# Substitutions in a nanobody against an ACT domain-containing protein

The target is an ACT domain-containing protein from Coriobacteriia: MIDQITVFLENKRGRIASLCRTLGDANINMAALSVADTTEYGIVRIICSDTDAAIAALDAGGYRAVKTKVMAIAVPHHPGGAADLLEKLDDLDVDIEYFYCFSTTDDLAVLALKISDPASAAEASWAIEKAGFHVFDQDEIE

The starting nanobody, numbered sequentially rather than by an antibody scheme: QVQLVESGGGLVQAGGSLRLSCAASGSTDDIYIMGWYRQAPGKQRELVAAIFEDGDINYADSVKGRFTLSRDNAKNTVYLQMNSLKPEDTAVYYCNVITEIEYWGQGTQVTVSS

Computed backbone of the complex, before any changes:
């Protein structure tokens, strides 16, 4: 499991740009950024190497930010790579709330996945590694 | 999954009071925002009041001073106390909960007669 930063922004023009400026001014590089909208708020999902520094910068900027635990899993970066993982998770009866891709190389894509049940996530991590996928630790996030 | 159960709606005379309740159940460990929206016939859904995880509350200007949102964290329940009700408060009131995604209740009718 790794740390994701979850930020709740009012759905107003320029709020995401201001968020990114706040992190940039604090010298925080984002490894990933994903946005999901709700009726009144945007949900911004951020992965970076120094989560504590990023949260400190966001708190100082007046943003509402929390830590969310997600699985980070490497899949082969070719057609069917993500499908292979998702089919395995379905075989394990793992319920995924959401996922997104946050890193790609020539050979690998890294997916962040929010698992509905923490107990299922712990068991799934073991089974996924046994199946040959790499599950990331926080220390591996650059 | 989060399930929402709303209650407390009904018919009331202008100047009266109602108390709405919304109980969240299921995967409730990561509830960050709970609140109420309303939709009158022919109008867009609008925010009424929302409470954040840290206890901060955002009210619509039209209800400030008349409505009070409160939360029972042990029960994952929010209450909307609606005082000094006006005919323009007539609407379907929807419970809204935001975890990592957004959930909606089925709605409860509030009718304020002249």
């Amino acid at each position: 499991m790794i740390d994701q930063i979850t930020v709740f922004l009012e759905n107003k023009r320029g709020r995401i740009a201001s968020l990114c400026r706040t992190l940039g001014d604090a010298n925080i590089n984002m490894a990933a950024l994903s946005v999901a909208d709700t009726t009144e708020y945007g949900i911004v999902r951020i992965i970076c190497s120094d989560t504590d520094a990023a949260i400190a910068a966001l708190d100082a900027g007046g943003y509402r930010a929390v830590k969310t635990k997600v699985m980070a899993i490497a899949v082969p970066h070719h057609p069917g790579g993500a499908a292979d993982l998702l089919e395995k998770l379905d075989d394990l009866d793992v319920d995924i709330e959401y996922f997104y891709c946050f890193s790609t190389t020539d050979d690998l894509a890294v997916l962040a996945l929010k698992i509905s049940d923490p107990a299922s996530a712990a068991e799934a991590s073991w089974a996924i590694e046994k199946a040959g996928f790499h599950v990331f630790d926080q220390d591996e996030i650059e | 999954q989060v399930q929402l159960v709303e209650s407390g709606g009904g018919l009331v005379q202008a100047g009266g009071s109602l108390r709405l309740s919304c109980a969240a159940s299921g995967s409730t460990d990561d509830i960050y925002i709970m609140g109420w929206y309303r939709q009158a016939p022919g109008k867009q859904r609008e925010l009424v009041a929302a409470i954040f995880e840290d206890g901060d509350i955002n009210y619509a200007d039209s209800v400030k001073g008349r409505f009070t949102l409160s939360r029972d964290n042990a029960k994952n329940t929010v209450y909307l106390q609606m005082n000094s009700l006006k005919p323009e408060d007539t609407a379907v009131y929807y419970c809204n909960v935001i975890t990592e995604i957004e959930y909606w209740g089925q709605g409860t009718q509030v009718t304020v007669s002249s």

Every structure and outcome here reflects a computed prediction of the interface, and none comes from a laboratory measurement.

1. F52->M/I98->Q is predicted to be strongly deleterious. In the starting nanobody, F52 in CDR2 rests against target Y41 and R64, and I98 in CDR3 against target F8 and T38. The candidate cannot be placed reliably on the target. Losing a ring or adding a polar amide could each spoil this packing. The starting design remains the current lead.

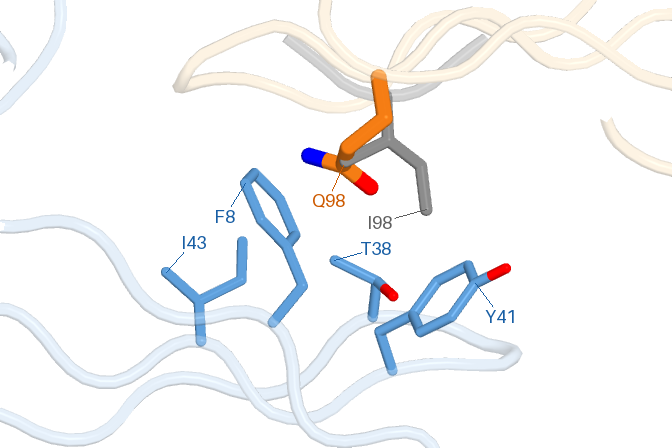
I98->Q near target F8, T38, Y41 and I43, with the old side chain gray, the new one orange and target residues blue. Each close-up shows one of several predicted models, with close polar atoms joined by dashes; only those that persist from model to model count as bonds in the text.

2. With I101->G/Y103->V, predicted binding is reduced. Both CDR3 residues only graze the target, I101 at target I43 and R45, and Y103 at target E97, yet no dependable binding arrangement emerges. Such light contacts explain little, though glycine may make the loop too flexible.

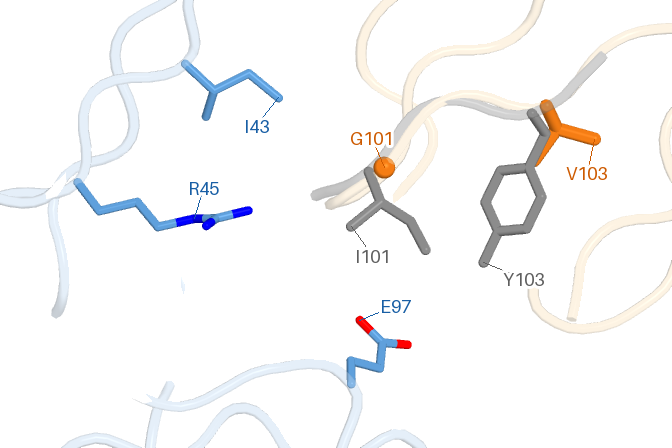
I101->G/Y103->V beside target I43, R45 and E97.

3. Y32->N/I98->T is predicted to diminish binding. Binder Y32 in CDR1 lies against target F8 and V66, and binder I98 also meets that F8. The new contacts are uncertain, but smaller, polar side chains probably cover this hydrophobic patch less well.

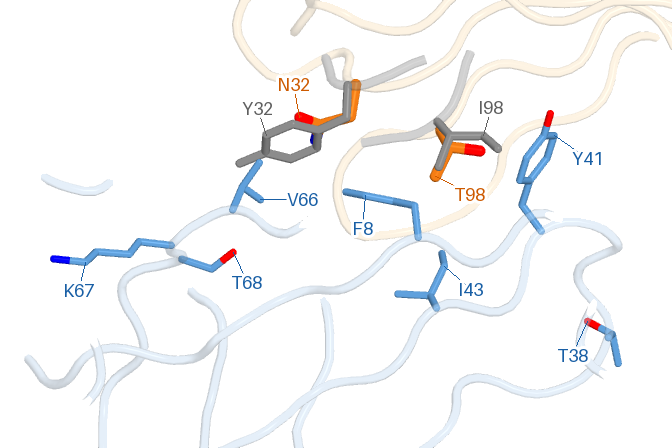
Y32->N/I98->T with target residues including F8, T38 and V66.

4. For I33->V/D56->Y, the modelled interaction gets weaker. Binder I33 in CDR1 touches target F8 and Y41, while D56 in CDR2 forms a salt bridge with target R64. Valine shortens the first side chain and tyrosine removes the charge of the second. Either could matter, and the candidate's placement is too uncertain to tell.

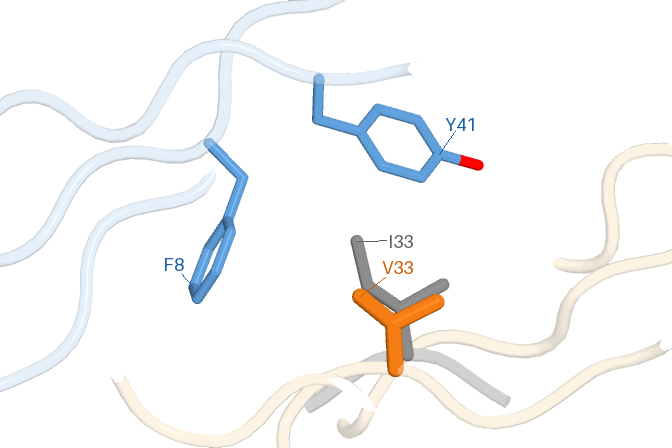
I33->V beside target F8 and Y41.

5. Predicted affinity decreases with I33->V/D56->K. Again no reliable complex emerges. Lysine would put a positive charge near target R64, where aspartate offers an attraction, but this candidate shares I33->V with the previous one, so the cost cannot be pinned on binder position 56.

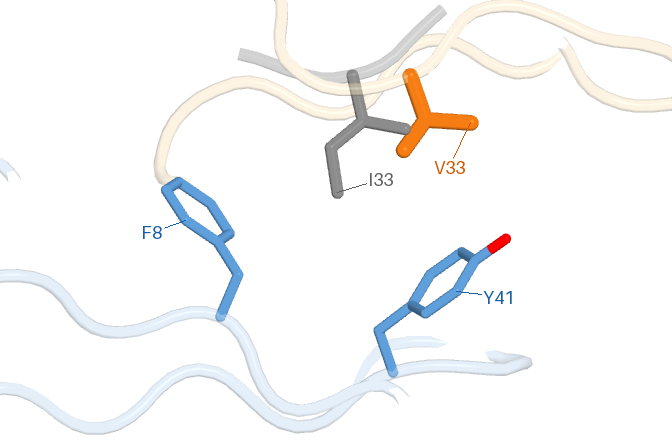
I33->V with target F8 and Y41.

6. F52->Y/Y103->G is predicted to be deleterious. Tyrosine adds a hydroxyl to the ring facing target Y41 and R64, and glycine removes the side chain near target E97. Without a trustworthy placement, a poorly accommodated hydroxyl and a loosened CDR3 both remain plausible.

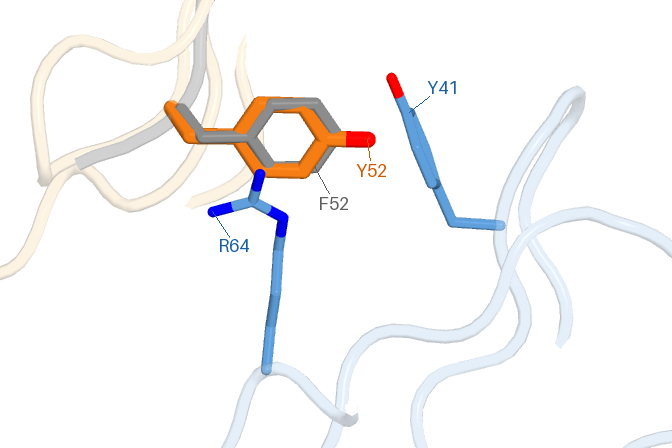
F52->Y beside target Y41 and R64.

7. Y32->W leaves predicted binding essentially unchanged. Tryptophan lies against target F8 and V66 just as tyrosine does, suggesting that either aromatic ring covers this patch adequately. The starting design stays the current lead.

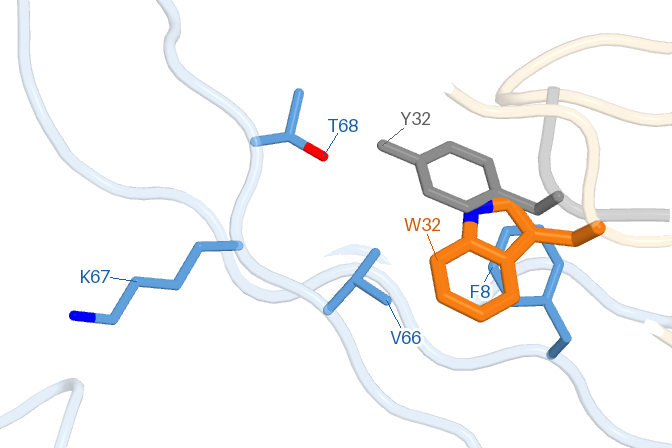
Y32->W near target F8, V66, K67 and T68.

8. Y32->W/F52->W is predicted to boost binding. Binder W52 keeps target Y41 and R64 as partners and also reaches target F8. Elsewhere, binder Y103 gains a hydrogen bond to target E97, while binder Y37 and I98 lose contact with target E40 and F8, respectively. Because Y32->W alone is neutral, the broader ring at 52 probably supplies the gain, perhaps with help from W32. This candidate becomes the current lead.

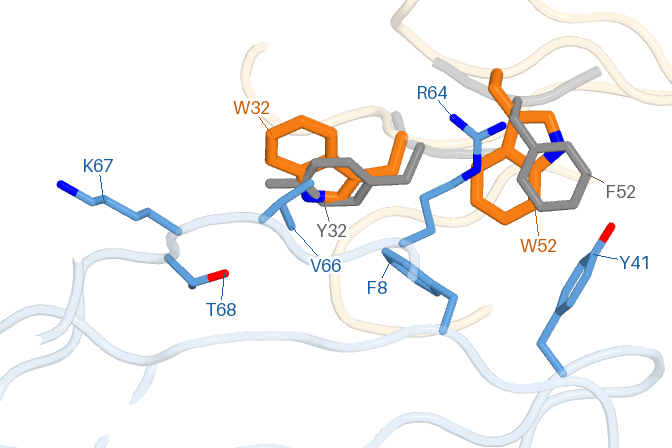
Y32->W/F52->W with target residues including F8, Y41, R64 and V66.

9. I101->V is predicted to be neutral. Isoleucine brushes target R45 and Y98, and valine does likewise while also skimming target E97. Trimming a peripheral side chain while keeping its branched shape seems to cost little. The substitution is not kept.

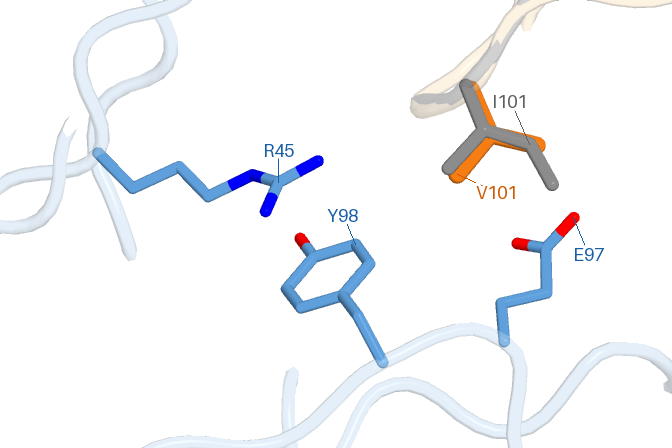
I101->V near target R45, E97 and Y98.

10. With S27->Y/N58->D, predicted affinity increases. In CDR2, D58 hydrogen-bonds to target Y41, where asparagine has no lasting contact, although it sits near the like-charged target E10. In CDR1, S27 grazes target S116, whereas Y27 has no stable partner. Nearby, however, binder T28 gains a hydrogen bond to the target S116 backbone, and binder D29 gains a salt bridge to target K114 while nearing acidic target E97. Binder Q1, I98 and E100 lose their respective hydrogen bond to target D95 and packing against target Y41 and Y98. The new polar contacts may outweigh these costs, but neither substitution can be credited alone. Both carry forward.

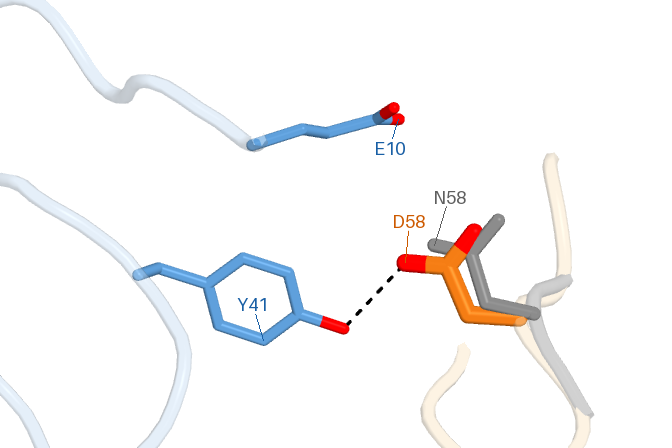
N58->D near target E10 and Y41, with the old binder superimposed on the new pose.

11. E53->I is predicted to be beneficial. Neither side chain at this CDR2 position makes lasting contact with the target, though binder W32 now also meets target R64. The contacts do not directly explain the gain, which may come from a change in how the loops sit. The current lead now includes I53.

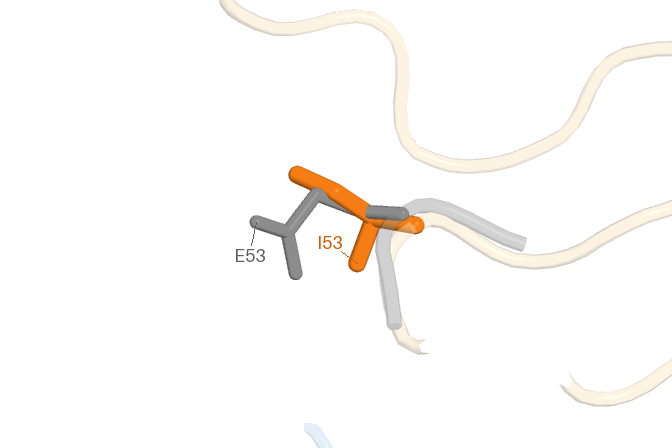
E53->I, with no target residue close enough to be drawn.

12. Predicted binding is about the same with E100->M. In CDR3, E100 hydrogen-bonds to target T68 and Y98 and lies against target T68 and K114. Methionine instead nestles against target T6, F8 and T68, and the backbone hydrogen bond to target R45 persists. Nonpolar contact apparently compensates for the lost polar bonds. The current lead retains glutamate.

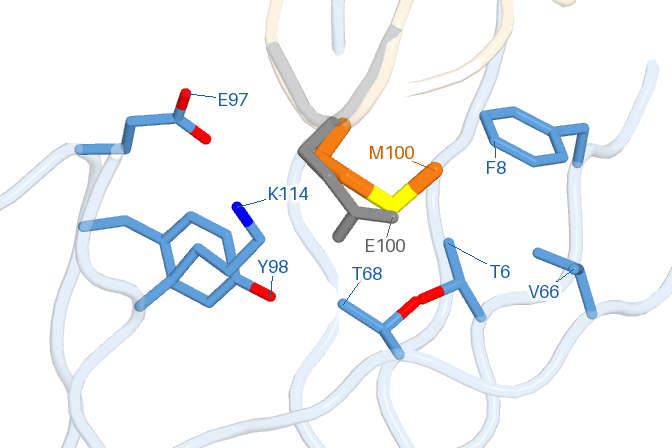
E100->M with target residues including T6, F8, T68, Y98 and K114.

13. D29->F/W32->Y makes the modelled interaction much weaker. Binder F29 finds no steady partner, so the salt bridge to target K114 disappears. Binder Y32 keeps target F8 and V66 but misses R64, and binder E100 regains packing against target Y98. Since tyrosine and tryptophan are interchangeable in candidate 7, the salt bridge is the likelier cause, although W32 may matter more in this background. Neither substitution is kept.

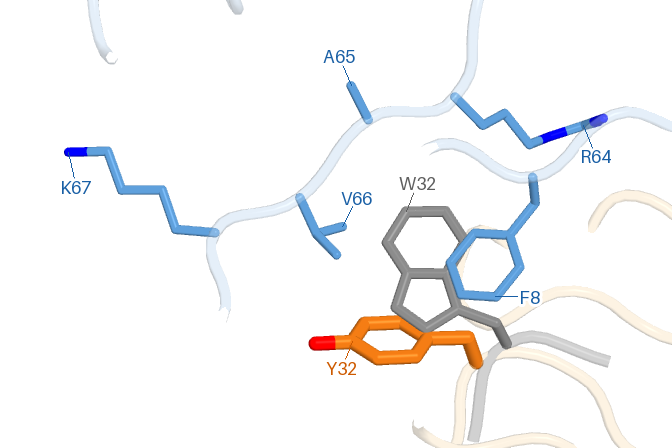
W32->Y with target residues including F8, R64 and V66.

14. Predicted affinity decreases sharply with A50->L. The small CDR2 alanine sits against target Y41, whereas leucine only skims target E40 and Y41. Binder W32, W52 and I98 also lose contact with target R64, E10 and F8, respectively. A larger residue making poorer contact suggests that it wedges the surfaces apart.

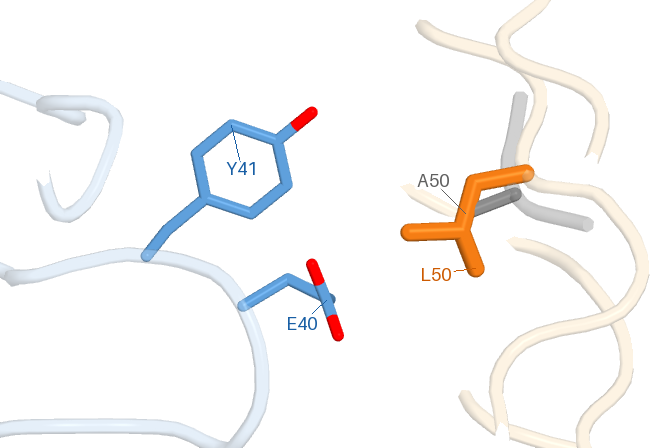
A50->L beside target E40 and Y41.

15. A50->M/T99->S is predicted to diminish binding greatly. Methionine does settle against target E40 and Y41, and serine in CDR3 grazes target F8 as threonine does. However, binder W32 loses target R64, and binder W52 and D58 part from target E10. The resemblance to candidate 14 points to crowding at position 50, though T99->S may contribute.

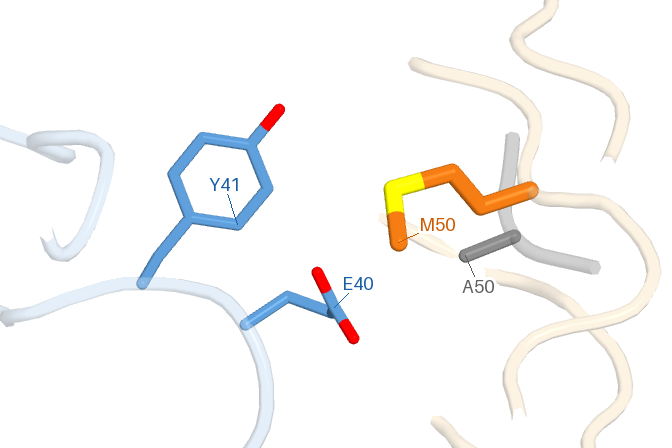
A50->M beside target E40 and Y41.

16. With E100->R, predicted binding is severely reduced. Glutamate bonds to target T68 and Y98 next to K114, whereas the arginine candidate has no reliable placement. Since methionine is tolerated, losing the negative charge is probably not sufficient explanation. Arginine's bulk, or its positive charge near target K114, is more plausible. The current lead stands.

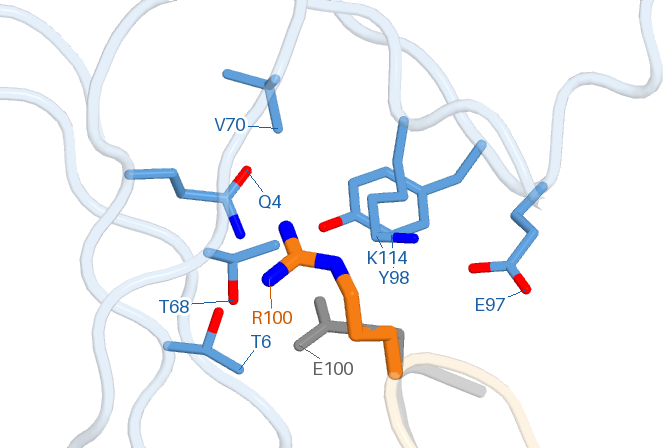
E100->R overlaid on the earlier design's pose, with target residues including T68, Y98 and K114.

The best design overall is candidate 11, which carries S27->Y/Y32->W/F52->W/E53->I/N58->D. Its predicted binding is greatly improved over the start, and its interface is modelled with confidence.

Its sequence: QVQLVESGGGLVQAGGSLRLSCAASGYTDDIWIMGWYRQAPGKQRELVAAIWIDGDIDYADSVKGRFTLSRDNAKNTVYLQMNSLKPEDTAVYYCNVITEIEYWGQGTQVTVSS

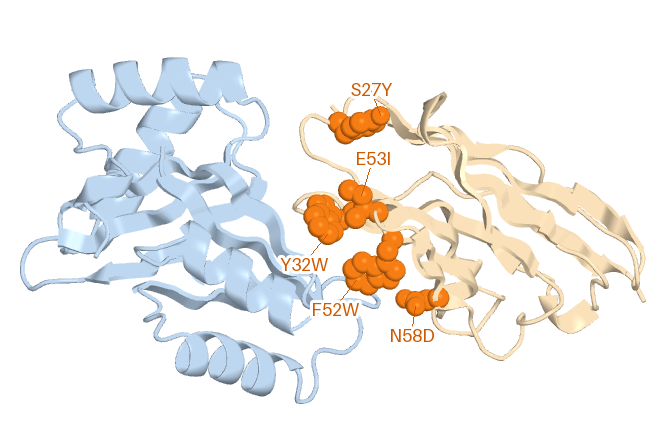
The final complex, with the target pale blue, the binder pale orange and side chains that differ from the start as orange spheres.

The predictions favor a binder that covers target F8, Y41, R64 and V66 with aromatic and hydrophobic side chains: tryptophan at binder position 52, an aromatic ring at 32, and isoleucines at 33 and 98, though those isoleucines are only varied alongside other positions. Binder position 50 does best as a small alanine against target Y41, and isoleucine is preferred to glutamate at 53 despite making no steady contact.

Around this core, the favored design sets binder D54 and D56 against target R64, D29 against target K114, and D58 against target Y41. Binder position 100 accepts glutamate or methionine, while binder Y37, L47, E102 and W104 hold the target loop from T38 to E40. The predictions argue against bulk at binder position 50 and arginine at 100. Less directly, through paired substitutions, they also disfavor small polar residues in the hydrophobic core, glycine at 101 or 103, and loss of the salt-bridging aspartates at 29 and 56.